Scientist: The target is a thioredoxin-like protein from Gymnophiona: MVVREITSEEMFHQVLMMSYGTPVIAIFKASWCGACNSIIPYFHDLSNQFNGFLFLEIDVNKVQVLFDSFGIGLYPTFILFKGGYKRSEFNGADPSRLQAEIENLNNY

The starting nanobody, numbered sequentially, is: QVQLQESGGGLVQPGGSLRLSCAASGTTVSSVFMGWYRQAPGKERELVASITSSGRAYYAESVEGRFTISRDNVKNTLYLQMNSLKPEDTAMYYCRDISKESWGQGTQVTVSS

Predicted starting complex, target first:
């Protein structure tokens, strides 16, 4: 499994609880978001490269409650987790920043 | 603005029980993504229990069946009932909104014979 679609708040809780020391990166996106659509193929490519990470897709039209909980107002927004809590957050479709953030958390 | 105050920790023998409390101000515990975390000496902090906005609870495998997360929306307080405590449960325990970056002081739980 390279990229996992989160379909409920409950599923997200389960993923974080089950991940323990496995690093997680989630893209908070919308289907109408051009920047989201432009970086998603690269996000999938990274999921094949960093197979020790859990890569999650979270769509505002499917799981609005998570966007409210994390205060997401810009798309795309990426949040990285380890140990079940947020380690970093950034927004924008910047492939080099996305890779750098993943590499940083992967080493830690 | 959000303030979370943990309490209820202490020294207890193996097999004992404790109930942790987390009093919240500046937010409502039912409208945010709440969890209990712990950090043992020399280890990273880990999520041990979480509760969704609808009140559904999830637990780490190591505590499943022994710990119960709950909340009292009238008192705006989160709880962690810890039963059948083991020495490996020894840690500093924190409550927090899962989406936030800062940690409070926590409450120490020590399980020792």
């Amino acid at each position: 499994m390279v990229v996992r679609e989160i379909t409920s708040e409950e599923m997200f809780h389960q993923v974080l609880m089950m991940s323990y020391g496995t690093p997680v990166i989630a893209i908070f996106k919308a289907s109408w978001c051009g920047a989201c659509n432009s970086i998603i193929p690269y996000f999938h490519d990274l999921s094949n490269q960093f197979n020790g990470f859990l890569f999650l897709e979270i769509d505002v039209n499917k799981v609005q409650v998570l966007f409210d909980s994390f205060g997401i107002g810009l798309y795309p927004t990426f949040i990285l987790f380890k140990g079940g809590y947020k380690r970093s957050e950034f927004n924008g479709a910047d492939p080099s920043r996305l890779q750098a953030e993943i590499e940083n958390l992967n080493n830690y | 603005q959000v303030q979370l105050q943990e309490s209820g920790g202490g020294l207890v023998q193996p097999g004992g029980s404790l109930r942790l409390s987390c009093a919240a101000s500046g937010t409502t515990v039912s409208s945010v993504f709440m969890g209990w975390y712990r950090q043992a000496p020399g280890k990273e902090r880990e999520l041990v229990a979480s509760i969704t906005s609808s009140g559904r609870a999830y637990y780490a495998e190591s505590v499943e069946g022994r710990f119960t997360i709950s909340r009292d929306n009238v008192k705006n307080t989160l709880y962690l009932q810890m039963n059948s405590l083991k020495p490996e449960d020894t840690a500093m325990y924190y409550c927090r909104d899962i989406s936030k970056e800062s940690w409070g002081q926590g409450t120490q739980v020590t399980v020792s014979s």

How does it sit?

Colleague: Against the target's helices, the binder's F33 packs on F12, H13 and F70, while S50 hydrogen-bonds to H13 and S53 to E9. The framework (Y37, L47, W103) meets the target's G83–Y85 stretch, and CDR3 reaches S69, F70 and K86. All structures and outcomes here are a model's predictions, not measurements.

Scientist: Take F33M in CDR1, S53N in CDR2 and E101Q in CDR3 together. Besides the contacts you describe, the binder's E101 lies against the target's K86.

Colleague: Predicted binding is much weaker. No reliable pose emerges, and the edits can't be judged separately.

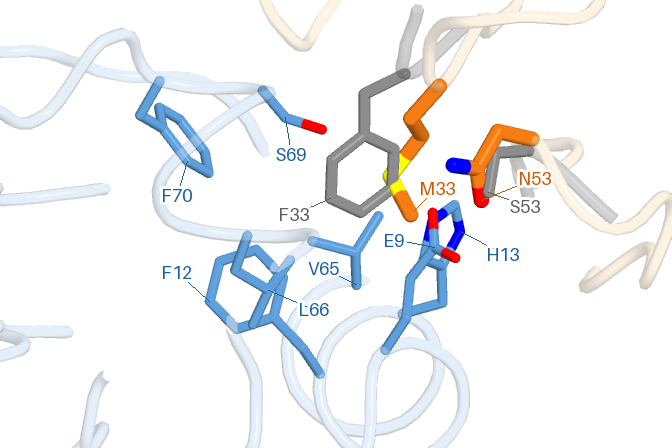
F33M and S53N overlaid on the earlier pose near E9, F12, H13 and F70, with old side chains gray, new ones orange and target residues blue. Here and below, any dashes link polar atoms that lie close in one sampled model; the text follows the consensus of the predictions, so the two can differ.

Scientist: What about E101D alone, beside K86?

Colleague: It is computed to be highly unfavorable, with no trustworthy pose. Aspartate keeps the charge but is shorter, so reach may matter.

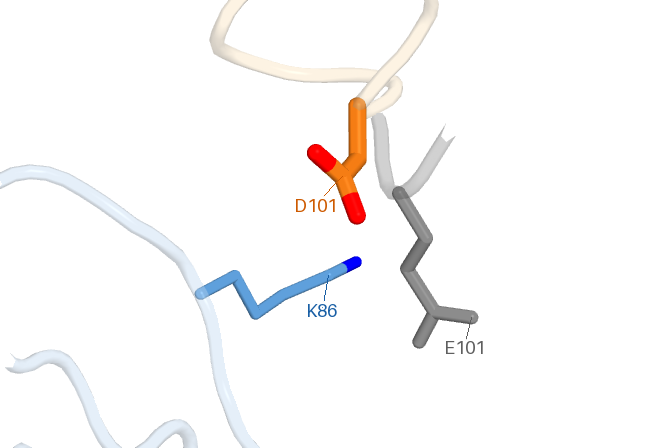
E101D beside the target's K86.

Scientist: And S99Y? This CDR3 serine hydrogen-bonds to the target's S69 backbone, touches F70 and bonds to K86 through its own backbone.

Colleague: Predicted affinity is lower, and the placement becomes uncertain. A tyrosine ring probably can't fit where the small hydroxyl does.

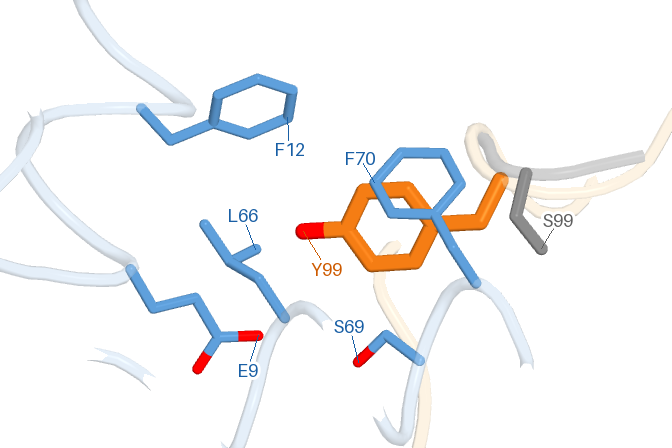
S99Y near the target's F12, S69 and F70.

Scientist: In CDR2, Y58 rests on the target's E10, H13 and Q14. What does Y58V do?

Colleague: Predicted binding is stronger, and this becomes the working design. Valine contacts H13, Q14 and M17, and the binder's R56 gains a salt bridge to E10. A compact nonpolar group may suit M17 while leaving E10 accessible.

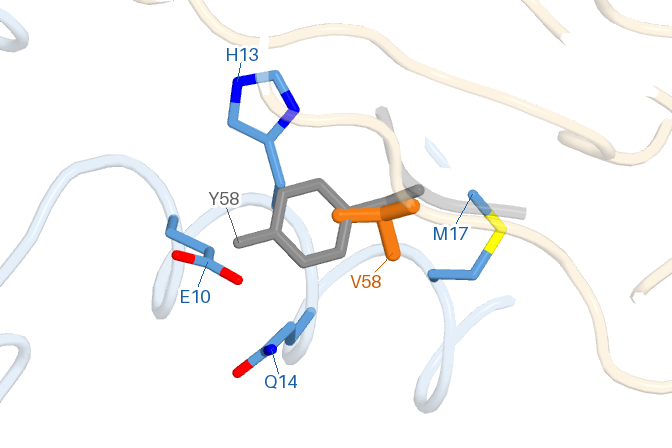
Y58V with the target's E10, H13, Q14 and M17.

Scientist: The binder's E101 now only grazes K86, R87 and S88. How does E101G fare?

Colleague: It is predicted to be strongly deleterious, leaving no dependable pose. Such faint contacts don't explain that; glycine might loosen CDR3.

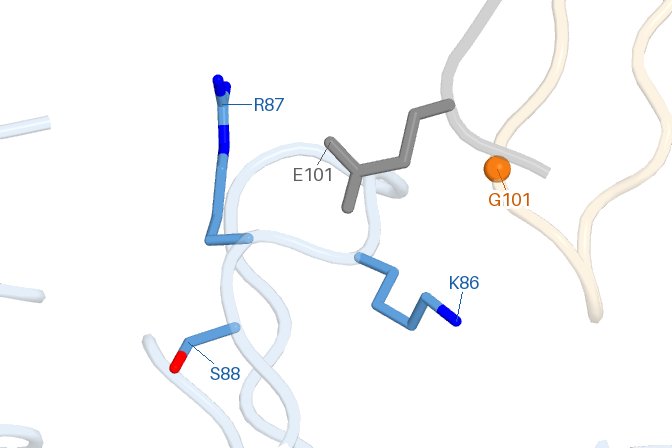
E101G near the target's K86, R87 and S88.

Scientist: Consider F33Y, S53D and Y59G. In the working design, F33 contacts F12 and H13, S53 bonds to E9, and CDR2's Y59 brushes M17.

Colleague: Predicted affinity is far lower, without a convincing pose. Aspartate could repel the target's E9, but no edit is isolated.

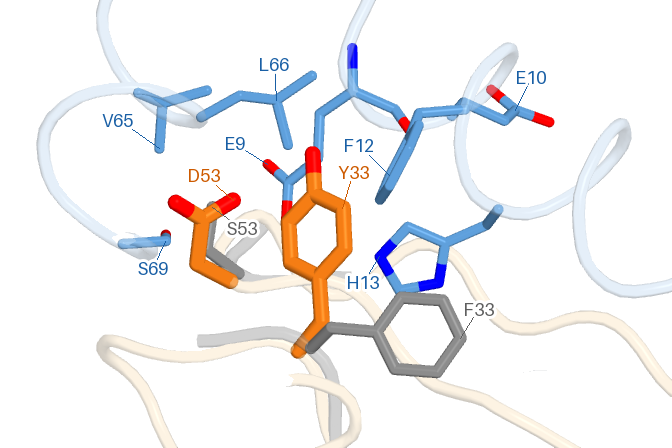
F33Y and S53D overlaid on the earlier pose near the target's E9, F12 and H13.

Scientist: What about V58S, where valine covers H13, Q14 and M17?

Colleague: The edit is computed to be very unfavorable, and the model can't place the binder reliably. Serine presumably offers too little nonpolar surface for this helix face.

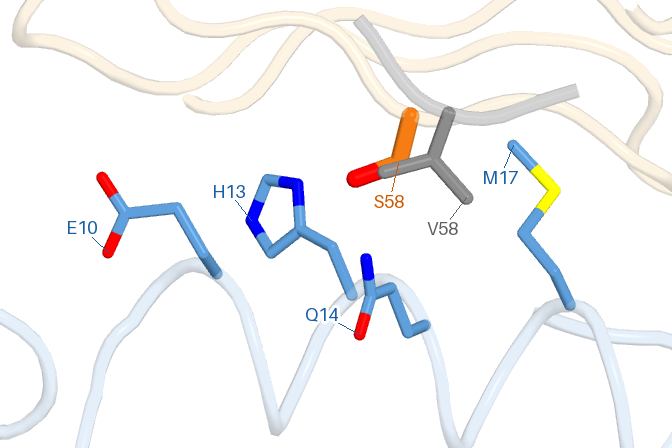
V58S with the target's H13, Q14 and M17.

Scientist: And F33N, replacing the ring against the target's F12 and H13?

Colleague: Predicted binding is weaker. Asparagine hydrogen-bonds to H13 and S69 and still touches H13, but loses F12. Polar bonds apparently don't make up for aromatic packing.

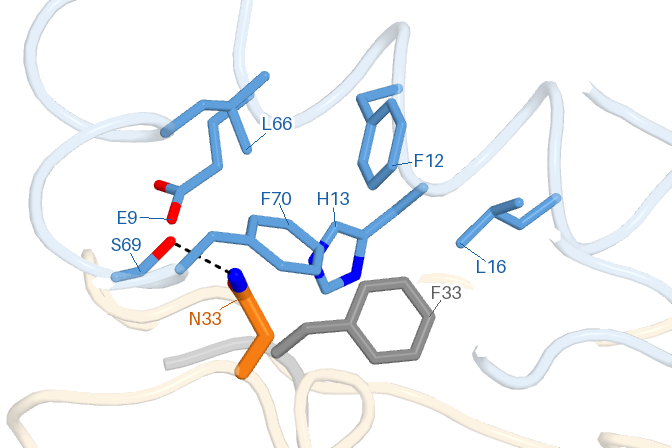
F33N among the target's F12, H13, S69 and F70.

Scientist: S50 in CDR2 hydrogen-bonds to the target's H13. What happens with S50D?

Colleague: It is predicted to be deleterious, although aspartate keeps the bond and also presses against H13. Partly burying a charge may cost more than it returns.

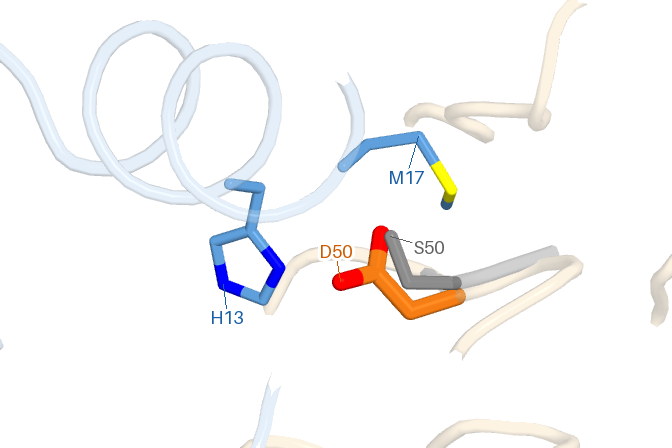
S50D near the target's H13 and M17.

Scientist: Suppose F33Y comes with T52L and R56F in CDR2. F33 meets F12 and H13, T52 sits on E9 and H13, and R56 pairs with E10.

Colleague: Predicted affinity is much lower, and no credible pose forms. Crowding is possible, but the cause can't be assigned. Both mutants containing F33Y carry other edits.

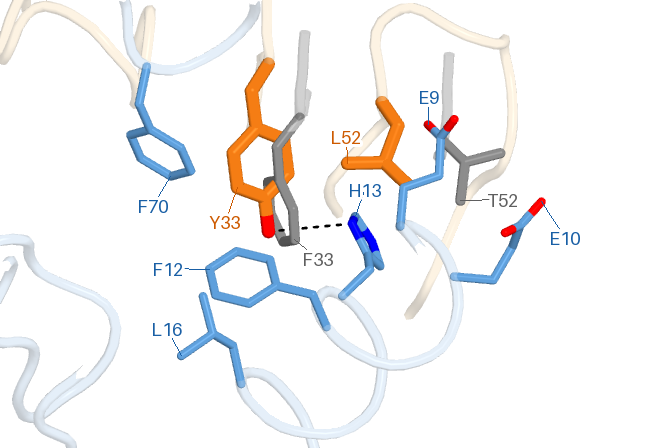
F33Y and T52L near the target's E9, E10, F12 and H13.

Scientist: How about R56L alone, replacing the arginine salt-bridged to E10?

Colleague: That is computed to be unfavorable. Leucine lies against E10, where a bulky nonpolar group is probably a poor neighbor for the carboxylate.

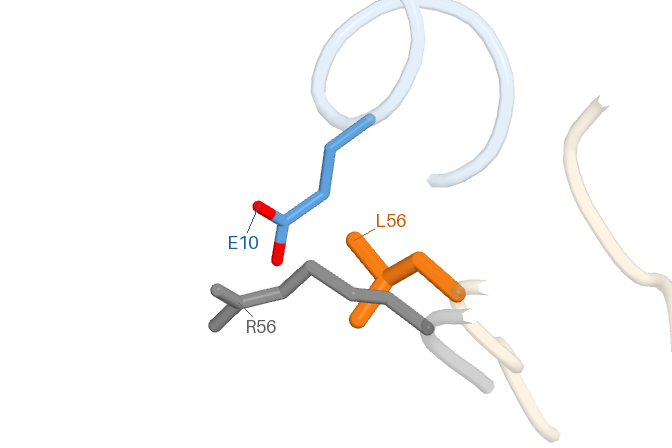
R56L beside the target's E10.

Scientist: Take F33L, I51W and E101I. F33 contacts F12 and H13, CDR2's I51 skims H13, and E101 grazes K86 through S88.

Colleague: Predicted binding is far weaker. L33 touches E9, H13 and S69 but not F12, W51 finds no lasting contact, and I101 rests on K86. Lost ring packing may contribute, though the effects are entangled.

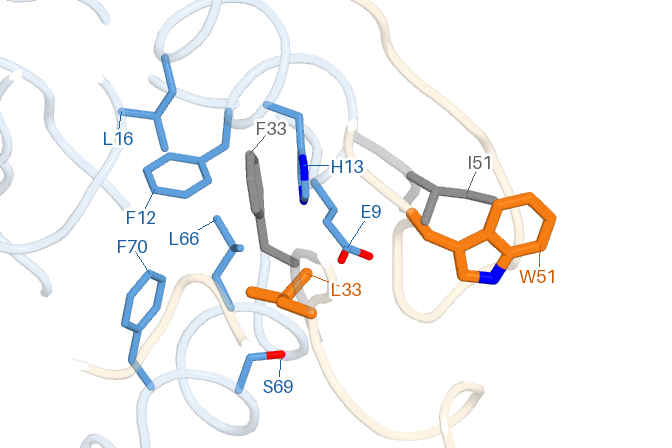
F33L and I51W near the target's E9, F12, H13 and S69.

Scientist: R96 in CDR3 leans on the target's Y85. What does R96A do?

Colleague: It is predicted to be beneficial and joins Y58V in the working design. Alanine makes no stable target contact, but the binder's V32 now touches E9 and V65 and forms a backbone hydrogen bond to H13. Removing the long, charged side chain may let the binder settle differently.

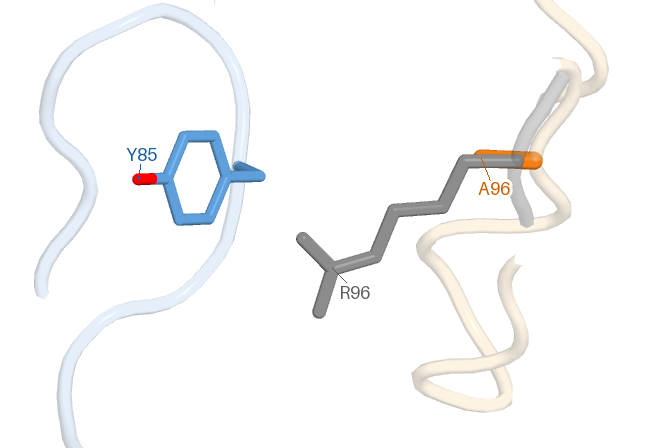
R96A beside the target's Y85.

Scientist: What of S53T, R56A and I98A together? S53 bonds to E9, R56 pairs with E10, and CDR3's I98 now lies on Y85.

Colleague: Predicted affinity is higher, so the working design takes all three. T53 keeps the E9 bonds and adds packing on E9 and V65. A56 hardly reaches E10, while A98 bonds backbone to backbone with K86. Elsewhere, the binder's F33 regains F70, L47 bonds to the G83 backbone and A60 meets M17, though V32's new contacts disappear. No single edit earns the credit, but the E10 salt bridge seems dispensable in this combination.

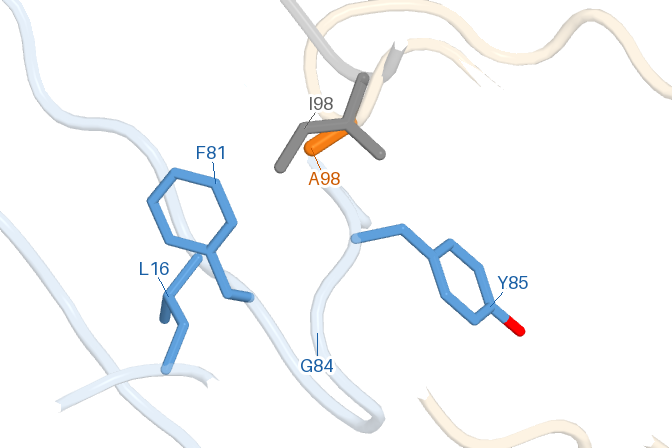
I98A near the target's L16, F81, G84 and Y85.

Scientist: The binder's T52 now touches E9, E10 and H13. What about T52A?

Colleague: Predicted binding is weaker. Alanine retains E9 and H13, and the binder's A56 takes over E10, but A60 loses M17. Threonine probably fills this spot better and steadies CDR2.

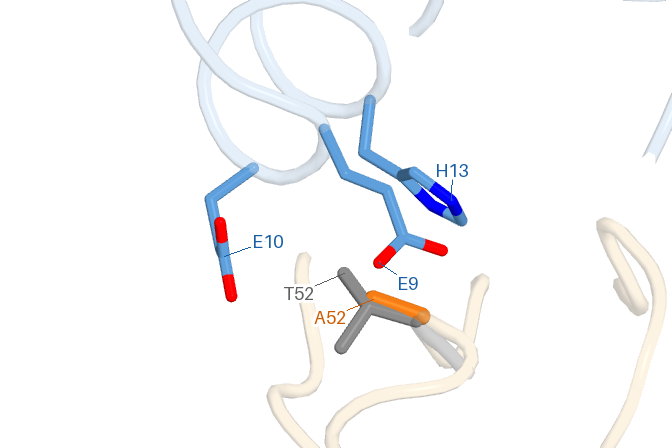
T52A with the target's E9, E10 and H13.

Scientist: And Y59H, where tyrosine only brushes the target's M17?

Colleague: It is predicted to be neutral, so the working design keeps tyrosine. Histidine is just as marginal at M17, which probably explains the tolerance.

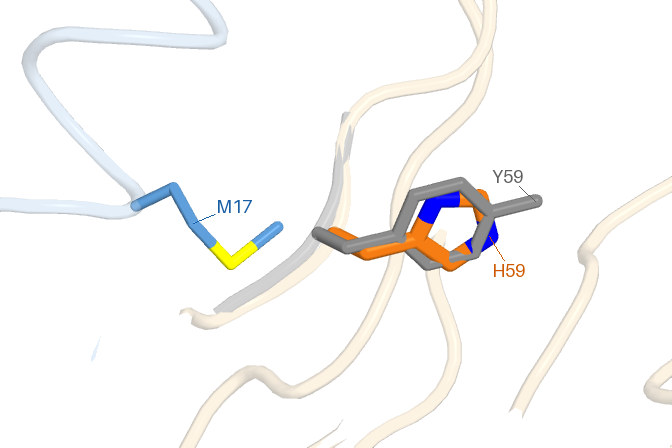
Y59H near the target's M17.

Scientist: F33 now nestles against the target's F12, H13, L16 and F70. How does F33L fare alone?

Colleague: It is computed to be strongly unfavorable. Leucine holds H13 and F70 but loses F12 and L16, and the binder's A98 loses its bond to K86. Being hydrophobic seems insufficient without the ring's size and flat shape.

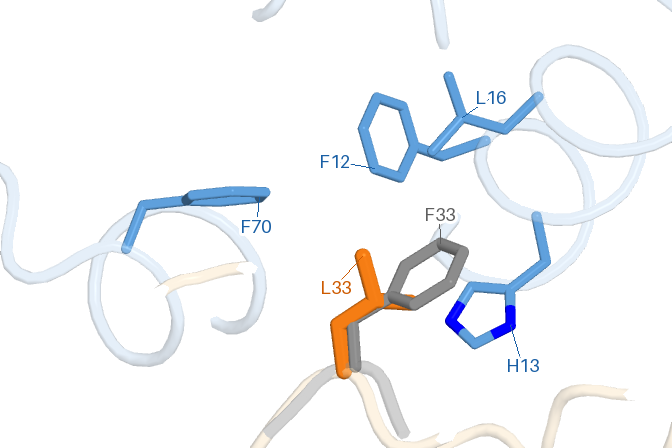
F33L among the target's F12, H13, L16 and F70.

Scientist: Which design comes out best overall?

Colleague: The one carrying S53T, R56A, Y58V, R96A and I98A: QVQLQESGGGLVQPGGSLRLSCAASGTTVSSVFMGWYRQAPGKERELVASITTSGAAVYAESVEGRFTISRDNVKNTLYLQMNSLKPEDTAMYYCADASKESWGQGTQVTVSS

Its predicted binding is much stronger than the starting design's, and its modelled interface is confident.

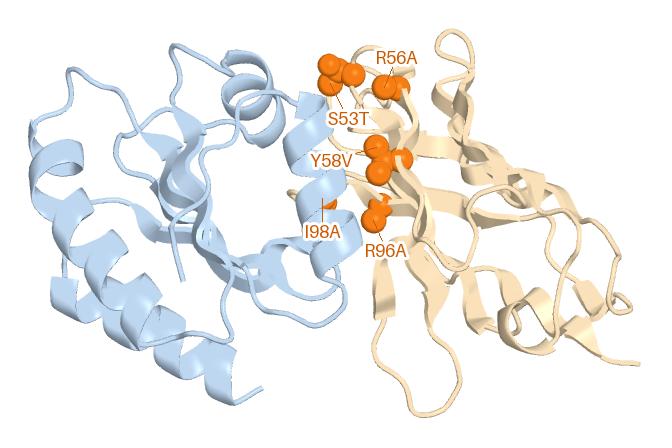
The final complex, with the target pale blue, the binder pale orange and side chains that differ from the start as orange spheres.

Scientist: So what does this target want from a binder?

Colleague: The predictions favor phenylalanine at binder position 33, against the target's F12, H13, L16 and F70. Along the target's E9–M17 helix, they favor compact, uncharged side chains: serine at 50 bonding to H13, threonine at 52 and 53 around E9, and valine at 58 reaching M17.

The framework's Y37, L47 and W103 hold the target's G83–Y85 stretch, though no mutant tests them. Small residues suit CDR3, with alanine at 96 and the A98 and S99 backbones bonding to K86. Alanine at 56 and 98 and threonine at 53 are supported only as a set.

The predictions disfavor leucine or asparagine at 33, aspartate at 50, alanine at 52, leucine at 56, serine at 58 and tyrosine at 99. They also favor keeping E101 over aspartate or glycine, even though its contacts don't reveal why.